The target was a metal-binding protein from Haloarchaeobius.

Target sequence: MRKQELLHVHQLLNLVRRDMETGESVPPDAFAAYDTLGVSPNACNRNKRDHEAAIHRLLAGIETAIEARTEDEPTDPPLVH

Starting antibody Fv: VH: QVQLQESGPGLVKPSETLSLTCTVSGFSVSISSLHWVRQAPGKGLEWLGVIYLLGITLYNTPFTSRLTISVDTSKNQFSLKLSSVTAADTAVYYCARIRRNLPDHWGQGTLVTVSS VL: EIVLTQSPDFQSVTPKEKVTITCRASQSVGSDLHWYQQKPDQSPKLLIKHGTTLQSGIPSRFSGSGSGTDFTLTINSLEAEDAATYYCQQTYYFPFTFGQGTKLEIK

A model of the two together, with the target as the first chain:
């Protein structure tokens, strides 16, 4: 993927995050790895590797937020009958 | 229960396209992300690429011109196509579901041999 | 790309002994280093995530330590079923990379 395309994807995914955080509850640490990396979606001076790393972490946060809304916890105890 | 199974032809001729599917159960492909990883016989593991939800793909640098990873939500399947194959592409191919940034469930793997 | 170098490449070990495998990264990967076990003709199995966290269902004899560039997988009391090849993987920067592997055999 070309750097300009990575920048567009990074920016669009931040809009998706913003929409999710506005509309519904998001797990408090879902985006911590992304925020700690500190790569802005507008940082045209950062290299492709930095934007790829940011996109990876941002998508992981989005996936975590979706899973929190749509799935039961995978460690639920067995039902007692 | 989460299950993944790779399938496709075991033999592919040089210069042709290697085409694989990963059929999944126990989760929806529409909200899931998946890695493709391969292992040449007797060699280590090589990461090929990832498809995220929303169809965003990132490929390992050597494969950017030859590799396509896709999803078919109606069949609950992921797909891999690798064009212009050579003997160097002979490997066991794995699909693996990502959860919390890590492949937590792997398919059984399928051997693809590139030979004339 | 980040090169992961494992040591040793191969080790033959007596049951009940302690085994240590190292993984050295060519640059810092923070804590985004993971360990996998692969038995012959099987897919890889996640053992340790993020350097130190034991994956659910993995025996407590497995442990991981380290951060940055130097990581260690430890098996405190080796069992016969632990004969396998072990891989480290980093997920800090693209492309994701694996170490070359460490093969453990039981004497």
């Amino acid at each position: 993927m070309r750097k300009q395309e990575l920048l567009h994807v990074h920016q669009l995914l931040n809009l998706v995050r913003r929409d999710m955080e506005t509309g519904e509850s998001v797990p408090p640490d879902a985006f911590a790895a992304y925020d700690t990396l500190g790569v802005s979606p507008n940082a045209c001076n950062r290299n492709k590797r930095d934007h790829e790393a940011a996109i990876h972490r941002l998508l992981a946060g989005i996936e975590t937020a979706i899973e929190a809304r749509t799935e039961d916890e995978p460690t639920d105890p067995p039902l007692v009958h | 229960q989460v299950q993944l199974q790779e399938s496709g032809p075991g033999l592919v001729k040089p210069s042709e396209t290697l085409s694989l599917t990963c059929t999944v159960s126990g989760f929806s492909v529409s909200i899931s992300s998946l890695h493709w990883v391969r292992q040449a016989p007797g060699k280590g593991l090589e990461w090929l690429g990832v498809i995220y939800l929303l169809g965003i793909t990132l490929y390992n640098t050597p494969f950017t011109s030859r590799l396509t990873i896709s999803v078919d939500t109606s069949k609950n399947q992921f797909s891999l196509k690798l064009s212009s194959v050579t003997a160097a592409d002979t490997a066991v191919y794995y699909c693996a579901r990502i959860r919390r940034n890590l492949p937590d469930h792997w398919g059984q793997g399928t051997l693809v041999t590139v030979s004339s | 790309e980040i090169v992961l170098t494992q040591s040793p490449d191969f080790q033959s070990v007596t049951p009940k002994e302690k085994v240590t495998i190292t993984c050295r990264a060519s640059q810092s990967v923070g804590s985004d280093l993971h360990w996998y076990q692969q038995k012959p003709d099987q897919s890889p199995k996640l053992l340790i995530k993020h350097g130190t966290t034991l994956q659910s269902g993995i025996p407590s004899r497995f442990s991981g330590s380290g951060s940055g560039t130097d990581f260690t997988l430890t098996i405190n009391s080796l069992e016969a079923e632990d004969a396998a090849t072990y891989y480290c993987q980093q997920t800090y920067y693209f492309p994701f990379t694996f170490g070359q592997g460490t093969k453990l055999e039981i004497k």

Nothing here was measured: all structures and outcomes are computational predictions.

## Heavy-chain Tyr52 to lysine

The first candidate had lysine in place of heavy-chain Tyr52 (numbering each chain sequentially). This CDR-H2 tyrosine lay against target His56 and Leu59, hydrogen-bonding to the histidine. The result was a far poorer predicted binder, so the starting design remained the parent. Lysine could not be placed reliably; a positive charge may have suited this partly nonpolar patch badly.

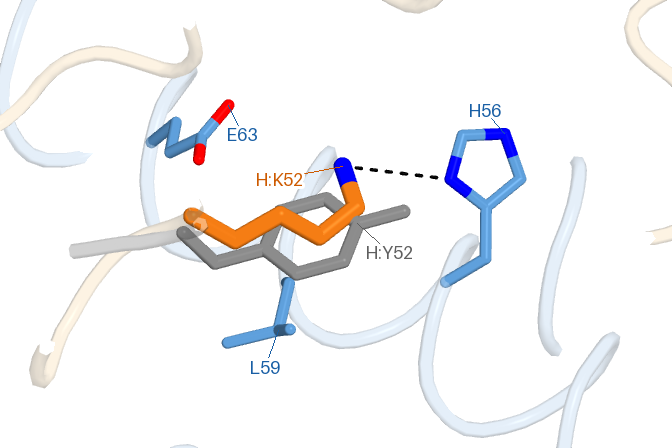
Lysine (orange) in place of heavy-chain Tyr52 (gray), with target His56, Leu59 and Glu63 (blue). Throughout, dashed lines are the polar contacts of just the one model drawn; the description keeps to bonds found in a majority of the models.

## Light-chain Tyr93 to glutamate

Glutamate went in place of light-chain Tyr93, a CDR-L3 residue that touched target Arg49 and Ala53 and hydrogen-bonded to Asp50. This candidate, a much poorer predicted binder, was dropped. Glutamate only grazed target Arg49, which lost its hydrogen bond to light-chain Gln27. Losing the ring and bringing negative charge toward target Asp50 probably both hurt.

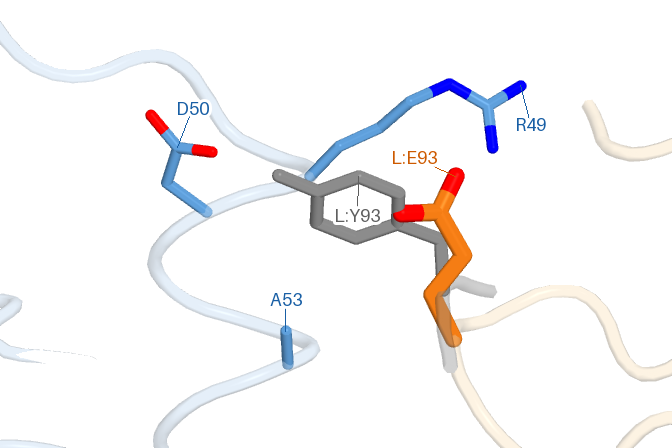
Glutamate in place of light-chain Tyr93, with target Arg49, Asp50 and Ala53.

## Heavy-chain Ser33 to arginine

In CDR-H1, arginine was put in place of heavy-chain Ser33, which just brushed target Glu63. It made a far poorer predicted binder and was discarded. Arginine reached target Ala60 and formed a salt bridge with Glu63, but the antibody shifted on the target, suggesting too little room for a long side chain.

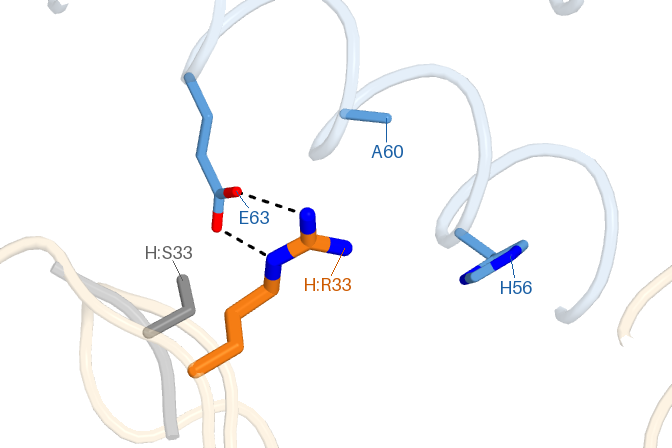
Arginine in place of heavy-chain Ser33, with target His56, Ala60 and Glu63.

## Light-chain Phe96 to threonine

This candidate carried threonine in place of light-chain Phe96, whose ring in CDR-L3 rested against target His56. It was a much poorer predicted binder, and the parent stood. Threonine made no lasting target contact, while light-chain Gln27 and Tyr93 lost hydrogen bonds. The ring may have helped seat the whole light chain.

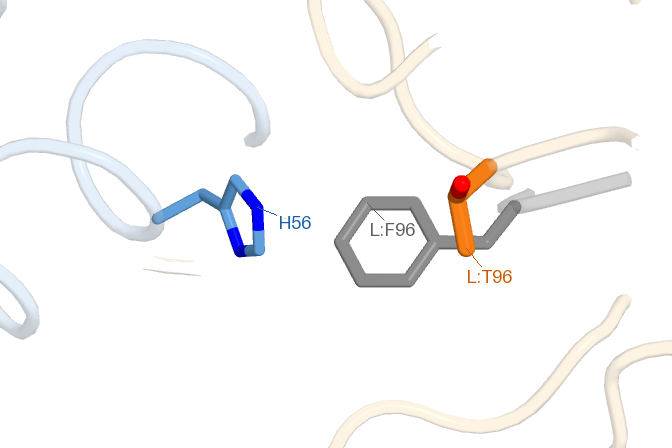
Threonine in place of light-chain Phe96, with target His56.

## Heavy-chain Ile98 to glutamate

Glutamate was tried in place of heavy-chain Ile98, a CDR-H3 residue without consistent target contact. The candidate was a better predicted binder and became the parent. Although glutamate sat near the similarly charged target Glu63, heavy-chain Arg99 gained a salt bridge to that residue, and heavy-chain Asn101 gained a backbone hydrogen bond with target His56. These neighboring gains apparently outweighed any repulsion.

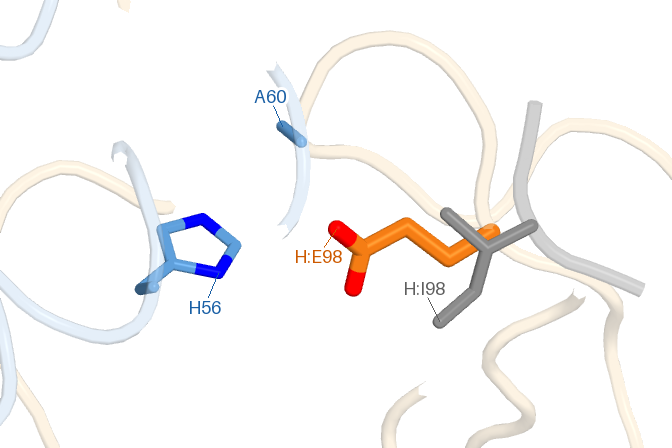
Glutamate in place of heavy-chain Ile98, with target His56 and Ala60.

## Heavy-chain Tyr52 to serine

Next came serine in place of heavy-chain Tyr52, the partner of target His56 and Leu59. Neither a better nor a poorer predicted binder emerged, and tyrosine stayed. Serine kept only the Leu59 contact, and heavy-chain Ile56 lost target Val9 and Leu13. Gains elsewhere, including a hydrogen bond from heavy-chain Ser33 to target Glu63, may have compensated.

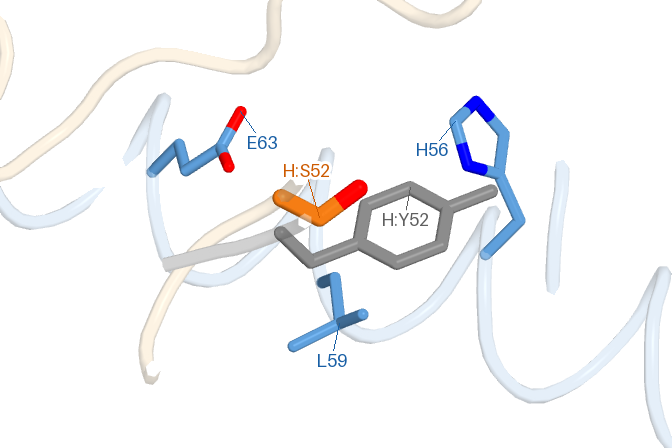
Serine in place of heavy-chain Tyr52, with target His56, Leu59 and Glu63.

## Heavy-chain Asn101 to valine

Valine stood in place of heavy-chain Asn101 in CDR-H3, which touched target His56 and shared a backbone hydrogen bond with it. The substitution gave a poorer predicted binder and was not kept. Valine still met the histidine, but the hydrogen bond disappeared, perhaps because its branched side chain altered the loop's shape.

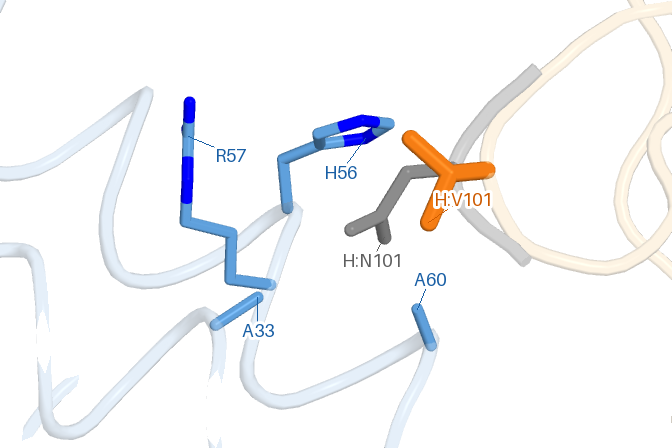
Valine in place of heavy-chain Asn101, with target Ala33, His56, Arg57 and Ala60.

## Light-chain Tyr93 to arginine

Arginine went in place of light-chain Tyr93, which contacted target Arg49, Asp50 and Ala53. This was a poorer predicted binder, so tyrosine remained. Arginine lay along target Arg49 and formed a salt bridge with Asp50, but the Ala53 contact and hydrogen bonds elsewhere were lost. A complementary charge seemingly could not replace the ring's fit.

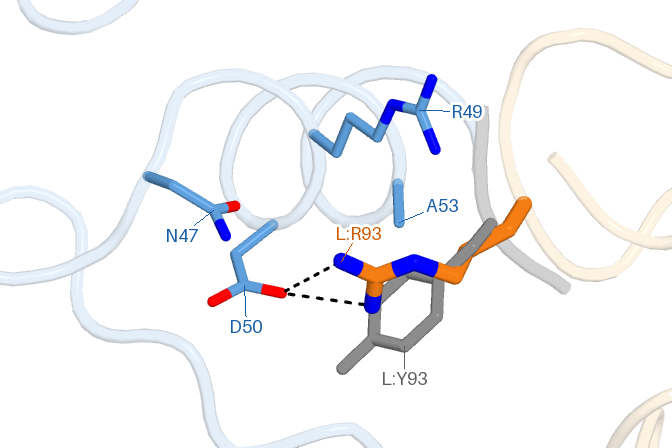
Arginine in place of light-chain Tyr93, with target Asn47, Arg49, Asp50 and Ala53.

## Light-chain Tyr92 to asparagine

In CDR-L3, asparagine was put in place of light-chain Tyr92, which had a backbone hydrogen bond with target Arg57. The candidate was a far poorer predicted binder and was set aside. That bond survived, and the contacts did not explain the decline.

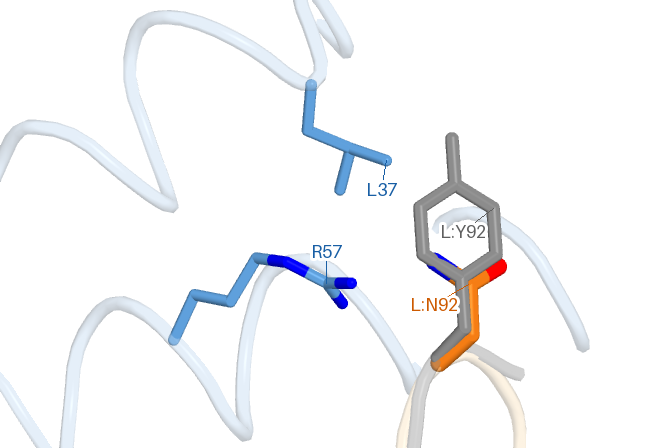
Asparagine in place of light-chain Tyr92, with target Leu37 and Arg57.

## Heavy-chain Leu34 to serine

This candidate had serine in place of heavy-chain Leu34, a CDR-H1 residue with no persistent target contact. As a predicted binder it roughly matched the parent, which was retained. Serine did not engage the target either, probably explaining the lack of change.

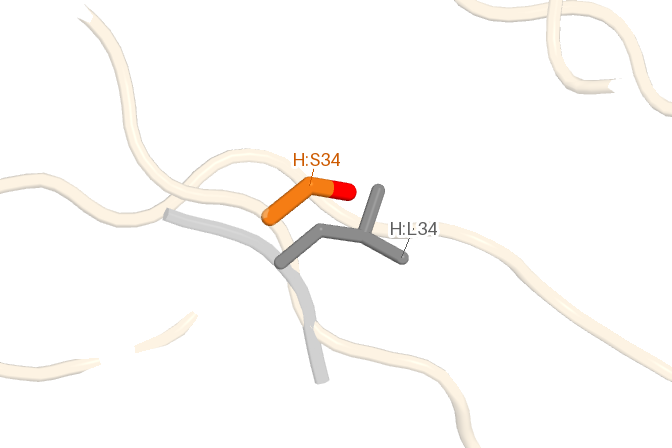
Serine in place of heavy-chain Leu34, with no target residue near enough to show.

## Heavy-chain Tyr52 to leucine

Leucine was tried in place of heavy-chain Tyr52, which still touched target Leu59 and hydrogen-bonded to His56. A better predicted binder resulted and became the parent. Leucine touched both residues, while heavy-chain Glu98 now hydrogen-bonded to target His56. Light-chain Tyr92 reached target Leu37, although heavy-chain Ile56 lost its hydrophobic contacts. The smaller nonpolar side chain may have preserved local packing while letting Glu98 become the histidine's polar partner.

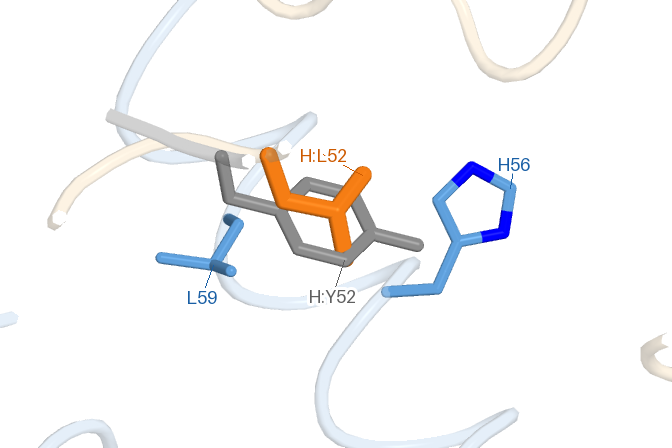
Leucine in place of heavy-chain Tyr52, with target His56 and Leu59.

## Heavy-chain Ile31 to leucine

Leucine went in place of heavy-chain Ile31, which leaned on target Ile66 from CDR-H1. The candidate was a comparable predicted binder and was not adopted. Leucine only skimmed target Glu63, and some packing elsewhere vanished, but so did the close approach of heavy-chain Glu98 to that acid. These effects may have offset each other.

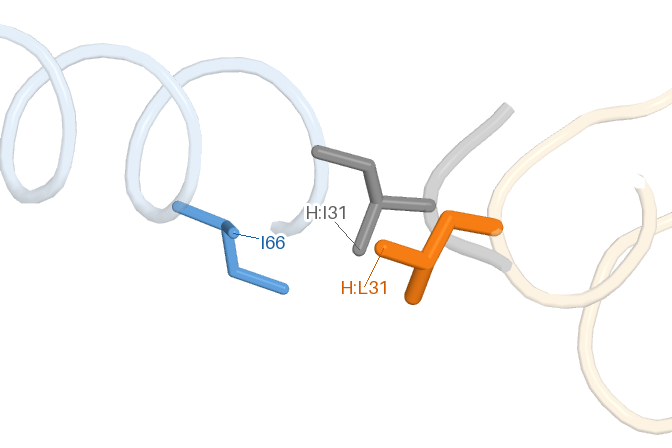
Leucine in place of heavy-chain Ile31, with target Ile66.

## Heavy-chain Leu58 to phenylalanine

In CDR-H2, phenylalanine was put in place of heavy-chain Leu58, which touched target Glu52. This made a better predicted binder, the new parent. The ring kept that contact and added target Leu6 and Ile55, while heavy-chain Leu53 and Ile56 met target Ile62 and Leu59, respectively. The larger side chain probably covered nonpolar surface beyond leucine's reach.

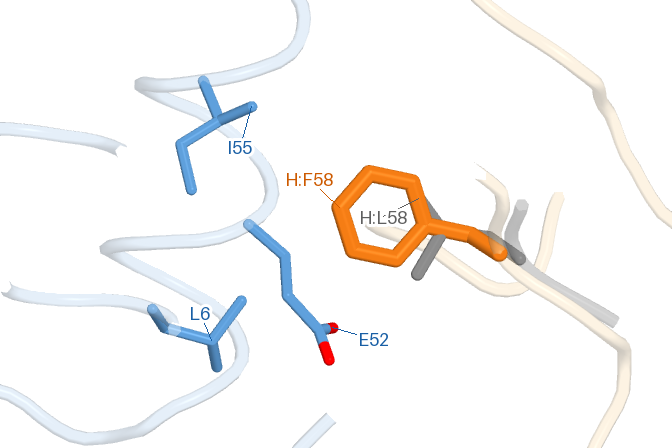
Phenylalanine in place of heavy-chain Leu58, with target Leu6, Glu52 and Ile55.

## Light-chain Thr52 to serine

Serine stood in place of light-chain Thr52, a CDR-L2 residue lacking stable target contact. The two designs were similar predicted binders, so the parent was unchanged. Serine also stayed off the target, and losing a methyl group there presumably mattered little.

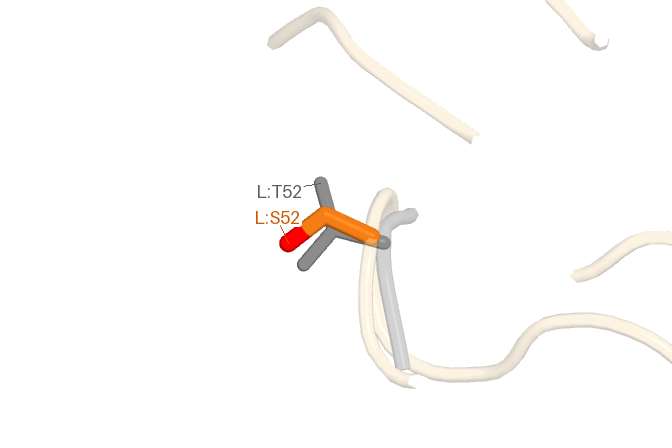
Serine in place of light-chain Thr52, with no target residue near enough to show.

## Heavy-chain Ser33 to valine

Valine was tried in place of heavy-chain Ser33, which by now shared a backbone hydrogen bond with target Glu63. It produced a far poorer predicted binder, and serine stayed. Valine scarcely reached Glu63, and heavy-chain Leu53 and Ile56 lost their recently gained contacts. As with arginine, extra bulk probably disturbed a close fit.

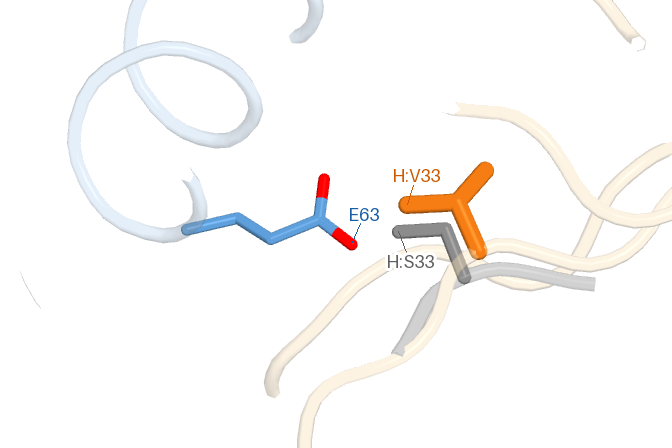
Valine in place of heavy-chain Ser33, with target Glu63.

## What the predictions favored

The best design, a far better predicted binder than the starting antibody, carried three heavy-chain substitutions: leucine in place of Tyr52, phenylalanine in place of Leu58 and glutamate in place of Ile98.

Final sequence: VH: QVQLQESGPGLVKPSETLSLTCTVSGFSVSISSLHWVRQAPGKGLEWLGVILLLGITFYNTPFTSRLTISVDTSKNQFSLKLSSVTAADTAVYYCARERRNLPDHWGQGTLVTVSS VL: EIVLTQSPDFQSVTPKEKVTITCRASQSVGSDLHWYQQKPDQSPKLLIKHGTTLQSGIPSRFSGSGSGTDFTLTINSLEAEDAATYYCQQTYYFPFTFGQGTKLEIK

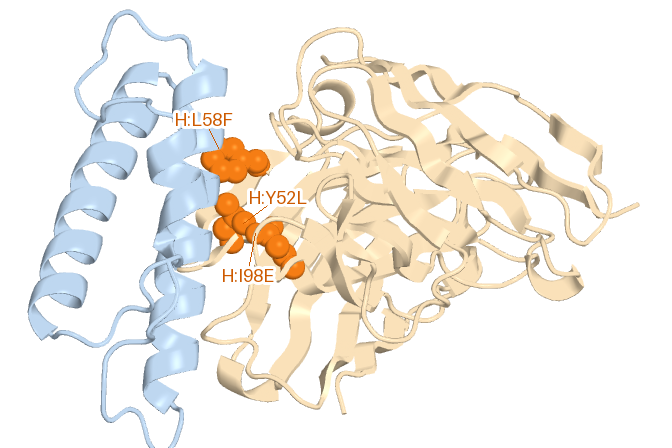
The final complex, with the target pale blue, the antibody pale orange and the substituted side chains as orange spheres.

The predictions favored nonpolar side chains along the target helix bearing Ile55, His56 and Leu59: leucine at heavy-chain position 52, phenylalanine at 58, and hydrophobic neighbors at 53, 54 and 56. Target His56 was central, meeting light-chain Phe94 and Phe96, heavy-chain Asn101 and a hydrogen-bonding glutamate at heavy-chain position 98.

Complementary charges surrounded this core in the model. Heavy-chain Arg99 paired with target Glu63 and Glu67, heavy-chain Arg100 with target Asp29, and light-chain Asp32 with target Arg57, though none of these was substituted.

The predictions also favored keeping the rings at light-chain positions 92, 93 and 96, and the small serine at heavy-chain position 33. They disfavored lysine at heavy-chain position 52, valine at 101, and new salt bridges that came at the expense of an existing fit.